# A minibinder on the helix and loop surface of a UPF0102 protein

The surface covered by the binder lay along a helix of UPF0102 protein EPN37_09795, from a Chitinophagaceae bacterium, and extended onto a nearby lysine-rich loop. It offered hydrophobic side chains bordered by charged ones. All structures and binding outcomes described here came from computation, not from measurement.

Target sequence: MARHNDIGKVGEEIAAKHLQDKGFKILSRNWRIEKWEVDIIAEDNEERIFVEVKTRFSEDYGNPADAVTKKKQRYLISAANLYANQNNYEGKMRFDVVCVYLEKGKKAIVEHIEEAFY

Starting binder, 69 residues: QSESRLLQYAKQMKYPEIAEEAYYYLIDQLAKGLSVEEAIEAVEEKFRLSKLDLGEFADAVQYFIFDAQ

Modelled complex:
């Protein structure tokens, strides 16, 4: 349903701002090749960081360790390898998850899980 | 393409450049941990002397973040 895509895009903007405020350089947003998609590609120091953004709304917080399925993890690793090949990137790659929680009447929460999977 | 519908709406308001500035200010406040309601209040204070229709903007934020879901 198109509804989750709209709030997800607001969540991605919040995540990107959070990363910028932490000093990350945003290299790409919504990077896509064929069926592969990466929400945010960033750089911090000497690492290329591939970020999956999850936006949650009006529900209890889930376990952060369950934010990205094993299947999605394999897809993101594949996407990162395609990115690296296309850009001749041979440096370190890292996979992060940013969870954005937007609930009516509550503070917005940005939870950044560094090196969420490998 | 990857713009939120809230941003698209802001670009259609009477003073789109001001509305777009207000949108990114809203995002900044949310990224700092304000609630949506608090972030709206921050926008209203920052843009209070501008030509931005504050009521329309606030209503749009509430609609696109909470009600259109």
């Amino acid at each position: 349903m198109a509804r989750h895509n709209d709030i997800g895009k607001v969540g991605e903007e919040i995540a990107a701002k959070h990363l910028q405020d932490k000093g990350f350089k945003i290299l790409s947003r919504n990077w896509r090749i064929e069926k592969w998609e990466v929400d945010i590609i960033a750089e911090d120091n000497e690492e290329r960081i591939f970020v999956e953004v999850k936006t949650r709304f009006s529900e209890d917080y889930g376990n952060p360790a369950d934010a990205v399925t094993k299947k999605k993890q394999r897809y993101l690793i594949s996407a990162a390898n395609l990115y690296a090949n296309q850009n001749n990137y041979e440096g370190k790659m890292r996979f992060d998850v940013v969870c954005v929680y937007l609930e009516k009447g509550k503070k917005a929460i940005v939870e950044h899980i560094e090196e969420a999977f490998y | 393409q990857s713009e939120s519908r809230l941003l698209q709406y802001a670009k259609q308001m009477k003073y789109p450049e001001i509305a777009e500035e207000a949108y990114y200010y809203l995002i900044d406040q949310l990224a700092k941990g304000l609630s949506v309601e608090e972030a709206i209040e921050a926008v209203e204070e920052k843009f209070r002397l501008s030509k931005l229709d504050l009521g329309e903007f606030a209503d749009a934020v509430q609609y696109f973040i909470f009600d259109a879901q």

Each round made one or two replacements in the parent sequence, the best design up to that point, and was judged against it.

## The middle of helix 2 and the chain ends

Round 1 changed the binder's Ile27 to Trp, and the prediction was far worse. In helix 2, Ile27 had rested against target Glu13 and Ile14. The variant could not be placed on the target with confidence, which suggested that the large indole ring had no room between the helices. Ile27 stayed.

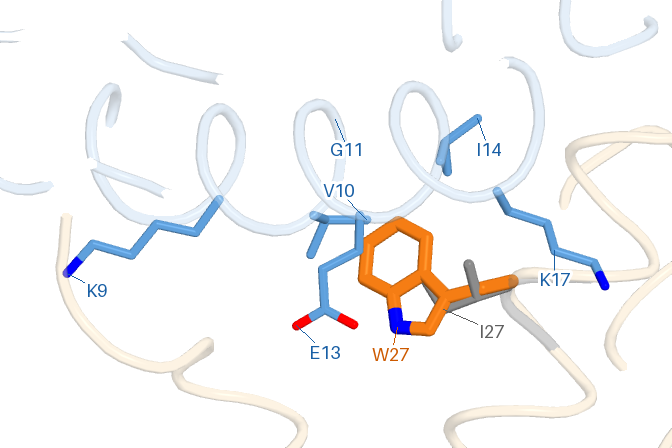
Ile27 to Trp, overlaid on the earlier pose near target Glu13 and Ile14, with the old side chain gray, the new one orange and target residues blue. Throughout, dashed lines are the polar contacts of just the one model drawn; a bond that most other predictions lack is treated as absent in the text.

Round 2 concerned Phe66 to Leu, and predicted binding held. From binder helix 4, the ring had touched target Glu103 and Lys104, whereas leucine reached only Lys104. A smaller hydrophobic group apparently sufficed, but with no gain it was not adopted.

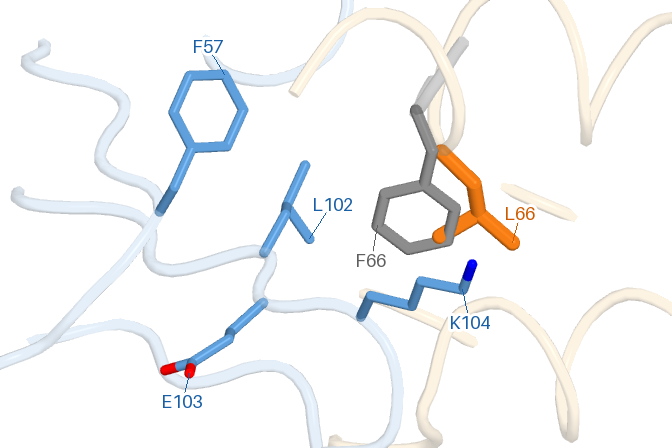
Phe66 to Leu, with target Phe57, Leu102, Glu103 and Lys104.

In round 3, Gln1 to Arg together with Ile27 to Val seemed to hurt modelled binding. The binder's first residue lost a backbone hydrogen bond to target Lys9, while valine still met Glu13 and Ile14. Either a positive charge near Lys9 or looser packing by the shorter valine could have been responsible, and both were dropped.

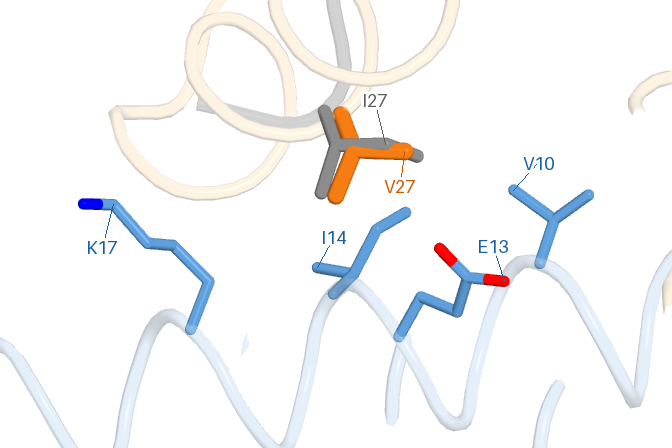
Ile27 to Val, with target Val10, Glu13, Ile14 and Lys17.

With Gln1 to Ser, round 4 gave a stronger predicted binder. The backbone hydrogen bond to target Lys9 was again absent, and serine made no lasting contact, so the contacts did not explain the gain. That bond was evidently dispensable. Ser1 entered the parent sequence.

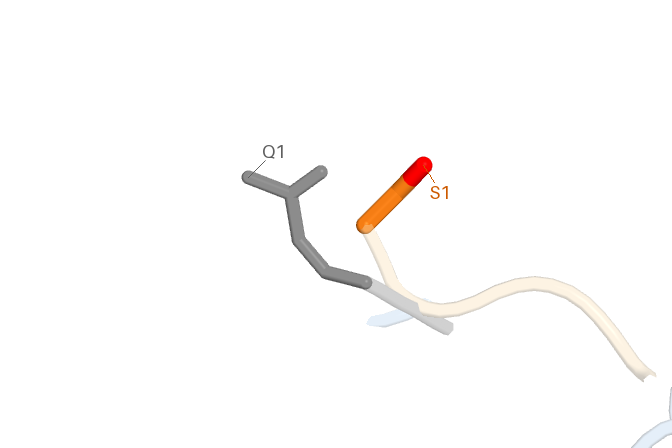
Gln1 to Ser, with the earlier binder overlaid on the new pose and no target residue near enough to draw.

Round 5 paired Ser4 to Arg with Phe66 to Tyr, and the computed verdict was much worse. Binder Ser4 had only grazed target Asp6, Lys9 and Val10, and Phe66 had lain against Glu103 and Lys104. No reliable pose emerged. Arginine may have crowded the target helix, or the tyrosine hydroxyl may have fitted poorly, and neither was kept.

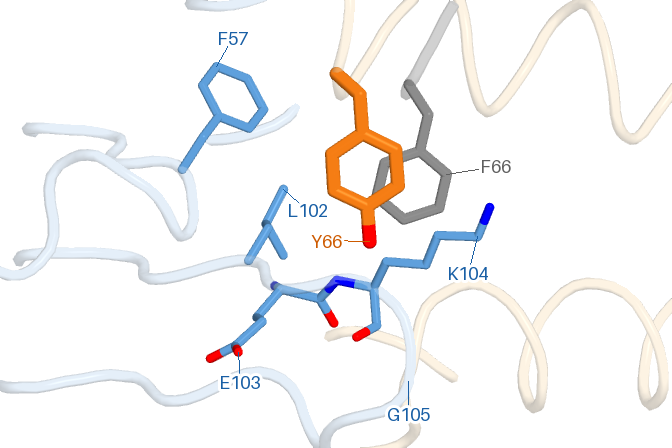
Phe66 to Tyr, with target Phe57 and Leu102 through Gly105.

## The end of helix 2 and the N-terminal segment

Round 6 examined Leu30 to Ile with Ser35 to Gln, and predicted binding fell sharply. Binder position 30 touched target Ile14 either way. In the loop after helix 2, glutamine spread the contact of position 35 from target Lys106 to Gly105 and Lys107, but binder Glu38 stopped packing against Lys107. Glutamine may have displaced its neighbour, or the branched isoleucine may have suited the helix less well. The pair was discarded.

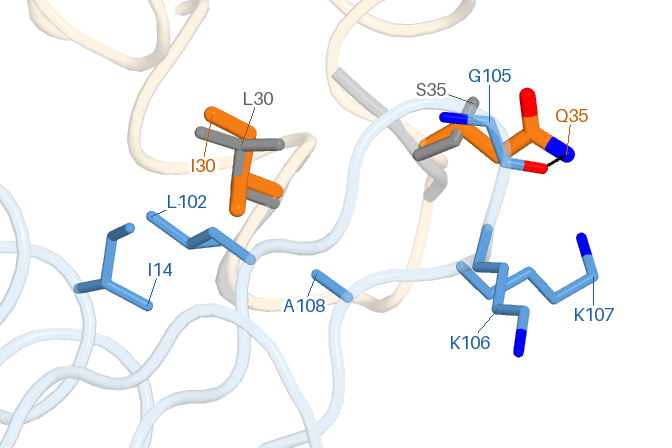
Ser35 to Gln and Leu30 to Ile, with target Ile14 and Gly105 through Ala108.

Arg5 to Phe, in round 7, appeared neutral for predicted binding. Both residues, in binder helix 1, lay against target Asp6 and made a backbone hydrogen bond to it. The positive charge therefore seemed to add little, even beside an acid. The parent sequence retained arginine.

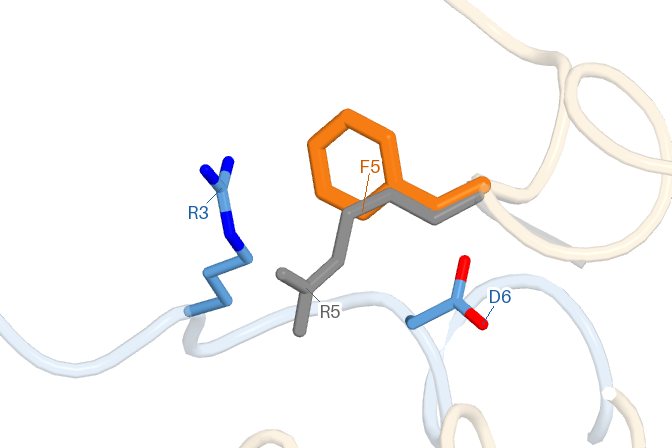
Arg5 to Phe, with target Arg3 and Asp6.

The round 8 variant, Ser2 to Ile, was a far weaker binder in the prediction. In the parent sequence, Ser2 only brushed target Lys9 and Asn30, yet the variant had no dependable pose. A branched hydrophobic group may have been unsuited to these polar surroundings, and it was rejected.

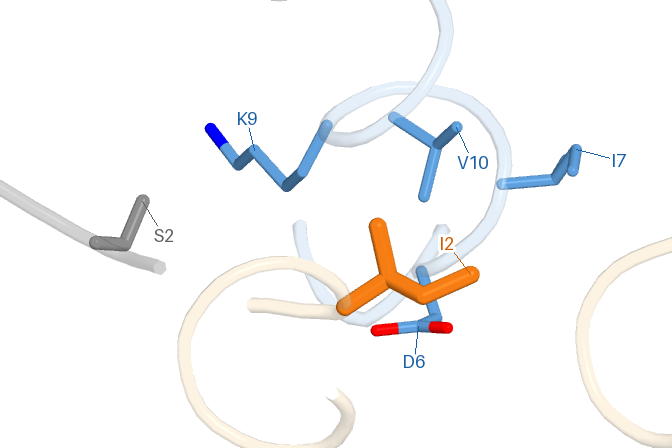
Ser2 to Ile, overlaid on the earlier pose near target Asp6, Ile7, Lys9 and Val10.

For Ala31 to Asp, in round 9, the prediction was far worse. Alanine, late in binder helix 2, had sat against target Lys17. Aspartate kept that contact and added His18, but brought its negative charge close to target Asp21. Repulsion probably outweighed the extra contact, and alanine remained.

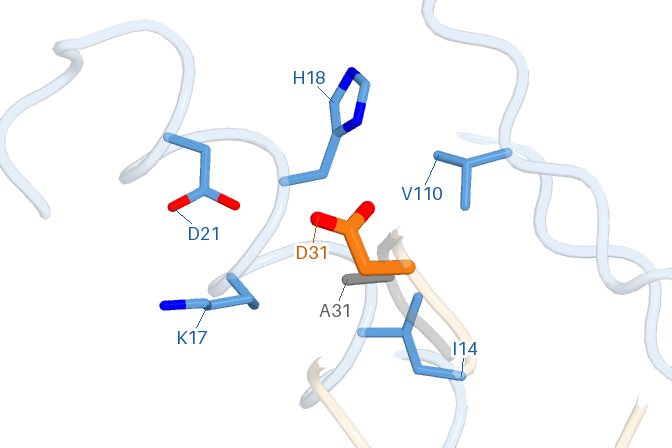
Ala31 to Asp, with target Ile14, Lys17, His18 and Asp21.

## Helix 3, the N terminus and the charged patch

Round 10 tested Glu37 to Val, and computed binding worsened greatly. From binder helix 3, glutamate had formed a hydrogen bond with the backbone of target Gly105. Valine, short and nonpolar, could not supply that bond and made no stable contact, a likely cause of the loss. It was not carried forward.

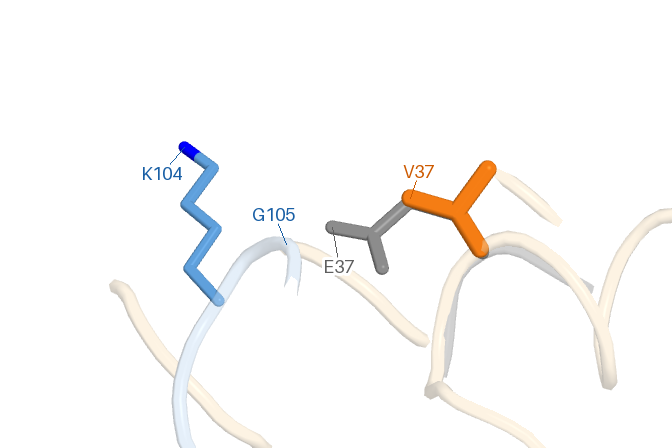
Glu37 to Val, with target Lys104 and Gly105.

In round 11, Ser2 to Asn combined with Gln29 to Leu seemed to help predicted binding. Asparagine settled against target Asn30, which serine had only skimmed, while binder position 29 stayed clear of the target. Elsewhere, binder Lys32 gained a salt bridge to target Asp21, although like charges also drew together: binder Lys32 with target Lys17, and binder Asp28 with target Asp21. Asparagine may have offered a better polar fit, and leucine may have steadied helix 2, but their effects were not separated. Both joined the parent sequence.

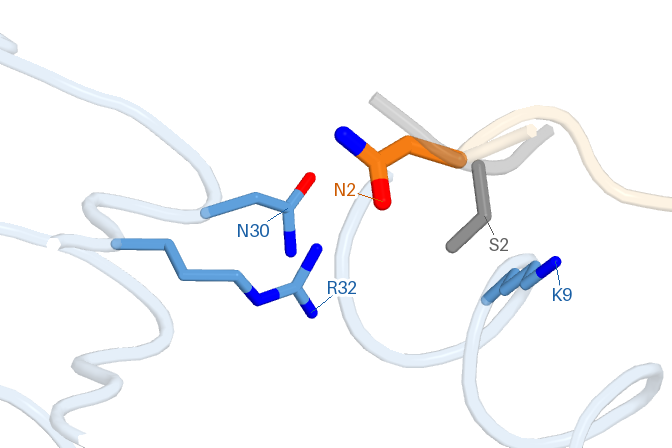
Ser2 to Asn, with target Lys9, Asn30 and Arg32.

Val36 to Leu made the round 12 variant a weaker predicted binder. Either side chain, in binder helix 3, made only glancing contact with target Lys106, so the contacts offered no explanation. Valine was retained.

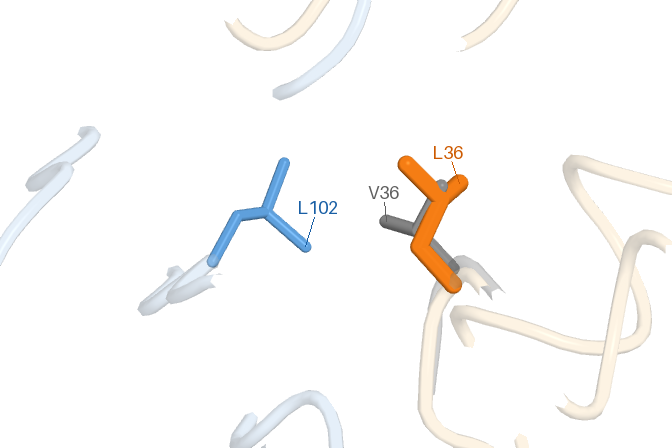
Val36 to Leu, with target Leu102.

Round 13 brought Asp28 to Ser and Leu54 to Val, with no clear difference in the prediction. Binder Asp28 had packed against target Lys17 and formed a salt bridge with it, while lying near Asp21. Serine hardly reached Lys17, and binder Lys32 lost both its bridge to Asp21 and its closeness to Lys17. Position 54, in helix 4, remained off the interface. Lost attractions and relieved repulsions may have cancelled, and the parent sequence stood.

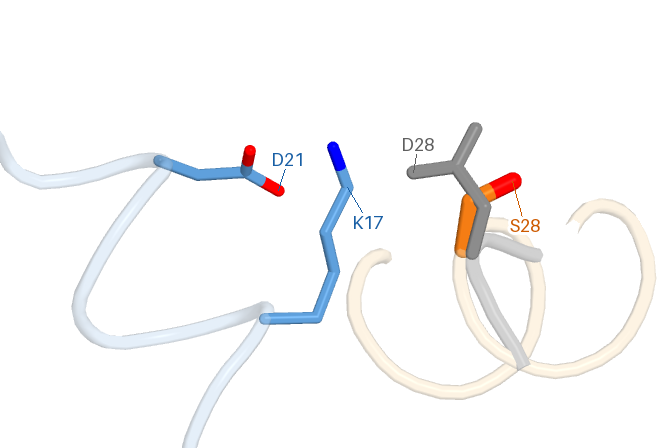
Asp28 to Ser, with target Lys17 and Asp21.

Round 14 combined Asp28 to Asn with Ile65 to Phe, and modelled binding dropped steeply. Asparagine still touched target Lys17, but the salt bridges of binder positions 28 and 32 were gone. In helix 4, position 65 moved from target Ile7 to Val10 and Leu102, binder Phe64 came against Asp6, Ile7 and Val10, and Phe66 left Glu103. Since round 13 had tolerated losing the same bridges, the shifted helix was the likelier cause, though this was not isolated. Neither replacement was kept.

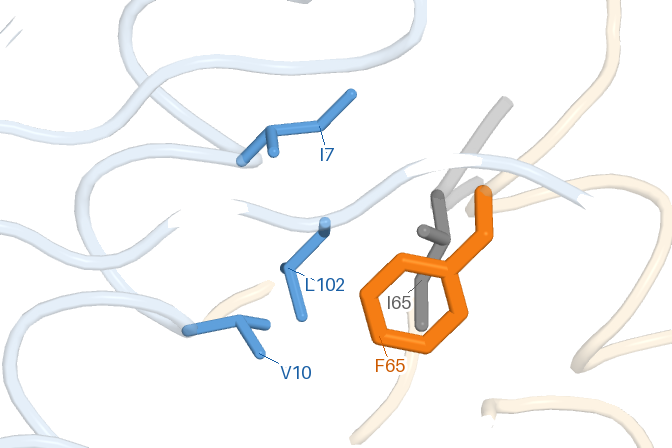
Ile65 to Phe, with target Ile7, Val10 and Leu102.

Asp28 to Tyr alone, in round 15, appeared to hurt predicted binding badly. Tyrosine lay against target Lys17 without a salt bridge, and binder Lys32 was no longer close to that lysine. Serine had also lacked the bridge at no evident cost, so the bulk of the ring was the more plausible problem. Asp28 stayed.

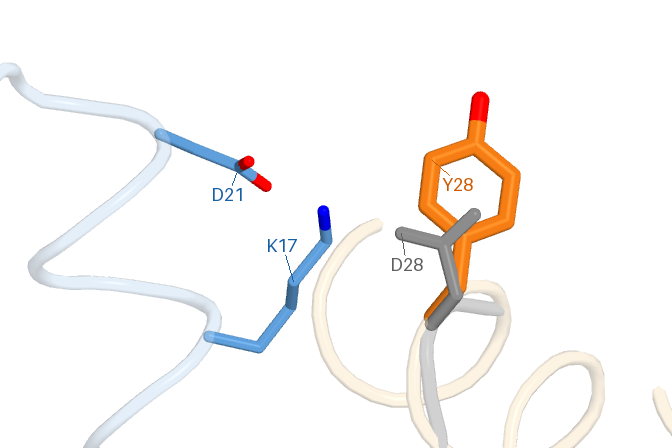
Asp28 to Tyr, with target Lys17 and Asp21.

## The lysine-rich loop and the outer part of helix 2

Carrying Ser35 to Arg and Gln62 to Ser, the round 16 variant was expected to be a much weaker binder. Arginine formed a hydrogen bond to the backbone of target Gly105 and packed along Gly105, Lys106 and Lys107, but binder Glu38 lost its salt bridge to Lys107. In helix 4, position 62 gave up a faint contact with target Lys104, and Phe66 gained Leu102. As in round 6, a longer residue at 35 coincided with a disturbed Glu38, though each round included a second replacement. The pair was rejected.

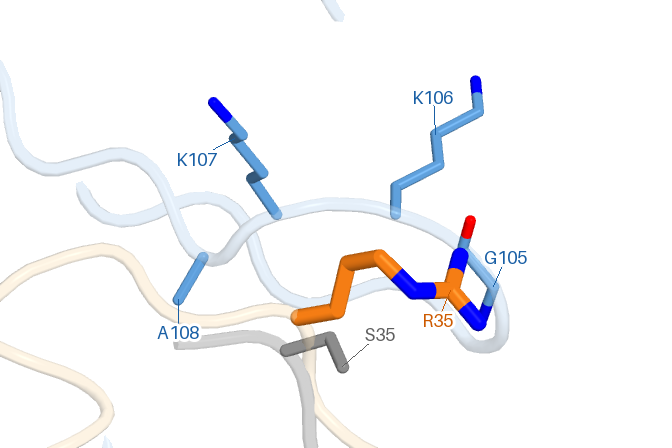
Ser35 to Arg, with target Gly105, Lys106, Lys107 and Ala108.

Round 17 changed Glu37 to Asn, and the computed result was worse. The hydrogen bond to target Gly105 disappeared, as did the contact of binder Ser35 with Lys106 and the bridge from binder Lys32 to Asp21. Asparagine was polar but, like valine, shorter and uncharged, which suggested that the site needed the reach or charge of glutamate. Glu37 remained.

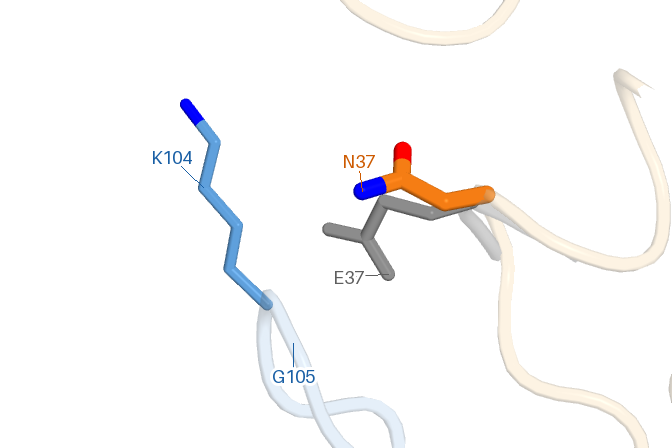
Glu37 to Asn, with target Lys104 and Gly105.

Round 18 concerned the binder's Glu21 to Gln, and predicted binding held. Neither residue made lasting contact with the target from this part of helix 2, so removing the charge plausibly mattered little. The replacement was not adopted.

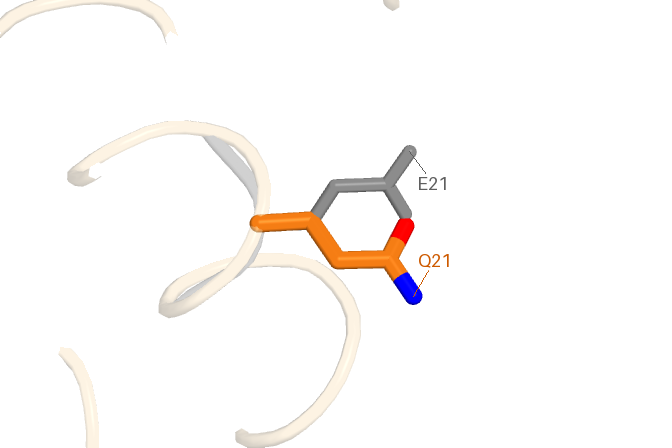
Glu21 to Gln, with no target residue near enough to draw.

## The interface as a whole

The best design was that of round 11, carrying Gln1 to Ser, Ser2 to Asn and Gln29 to Leu. It was predicted to bind better than the start, with a confidently modelled interface in which Ser1 did show the backbone hydrogen bond to target Lys9.

Final binder: SNESRLLQYAKQMKYPEIAEEAYYYLIDLLAKGLSVEEAIEAVEEKFRLSKLDLGEFADAVQYFIFDAQ

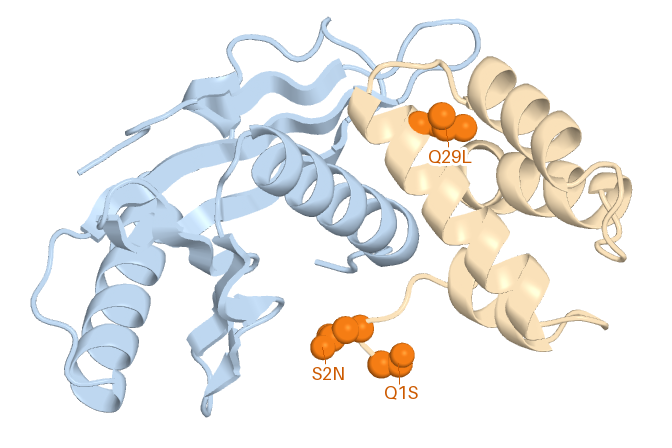
The whole final complex, with the target pale blue, the binder pale orange and the side chains that differ from the start as orange spheres.

The predictions favored a compact helix 2 face: binder Ile27 and Leu30 against target Ile14, and a small, uncharged Ala31 beside target Lys17. At the target's loop, they favored Glu37 reaching the Gly105 backbone and, less certainly, a small Ser35 that left Glu38 paired with Lys107. Binder Ile65 covered target Ile7, and position 66 accepted either Phe or Leu. Small polar residues suited positions 1 and 2, while positions 5 and 21 tolerated the replacements tried. The binder's Tyr23 bond to target Glu13 and Leu34 backbone bond to Ala108 were also present, but went untested.

The predictions disfavored large rings at binder positions 27 and 28, an acid at 31 near target Asp21, isoleucine at 2, leucine at 36 and shorter, uncharged residues at 37. Added contacts brought no predicted benefit where they came with a new repulsion at position 31 or with displaced neighbours at the loop and helix 4.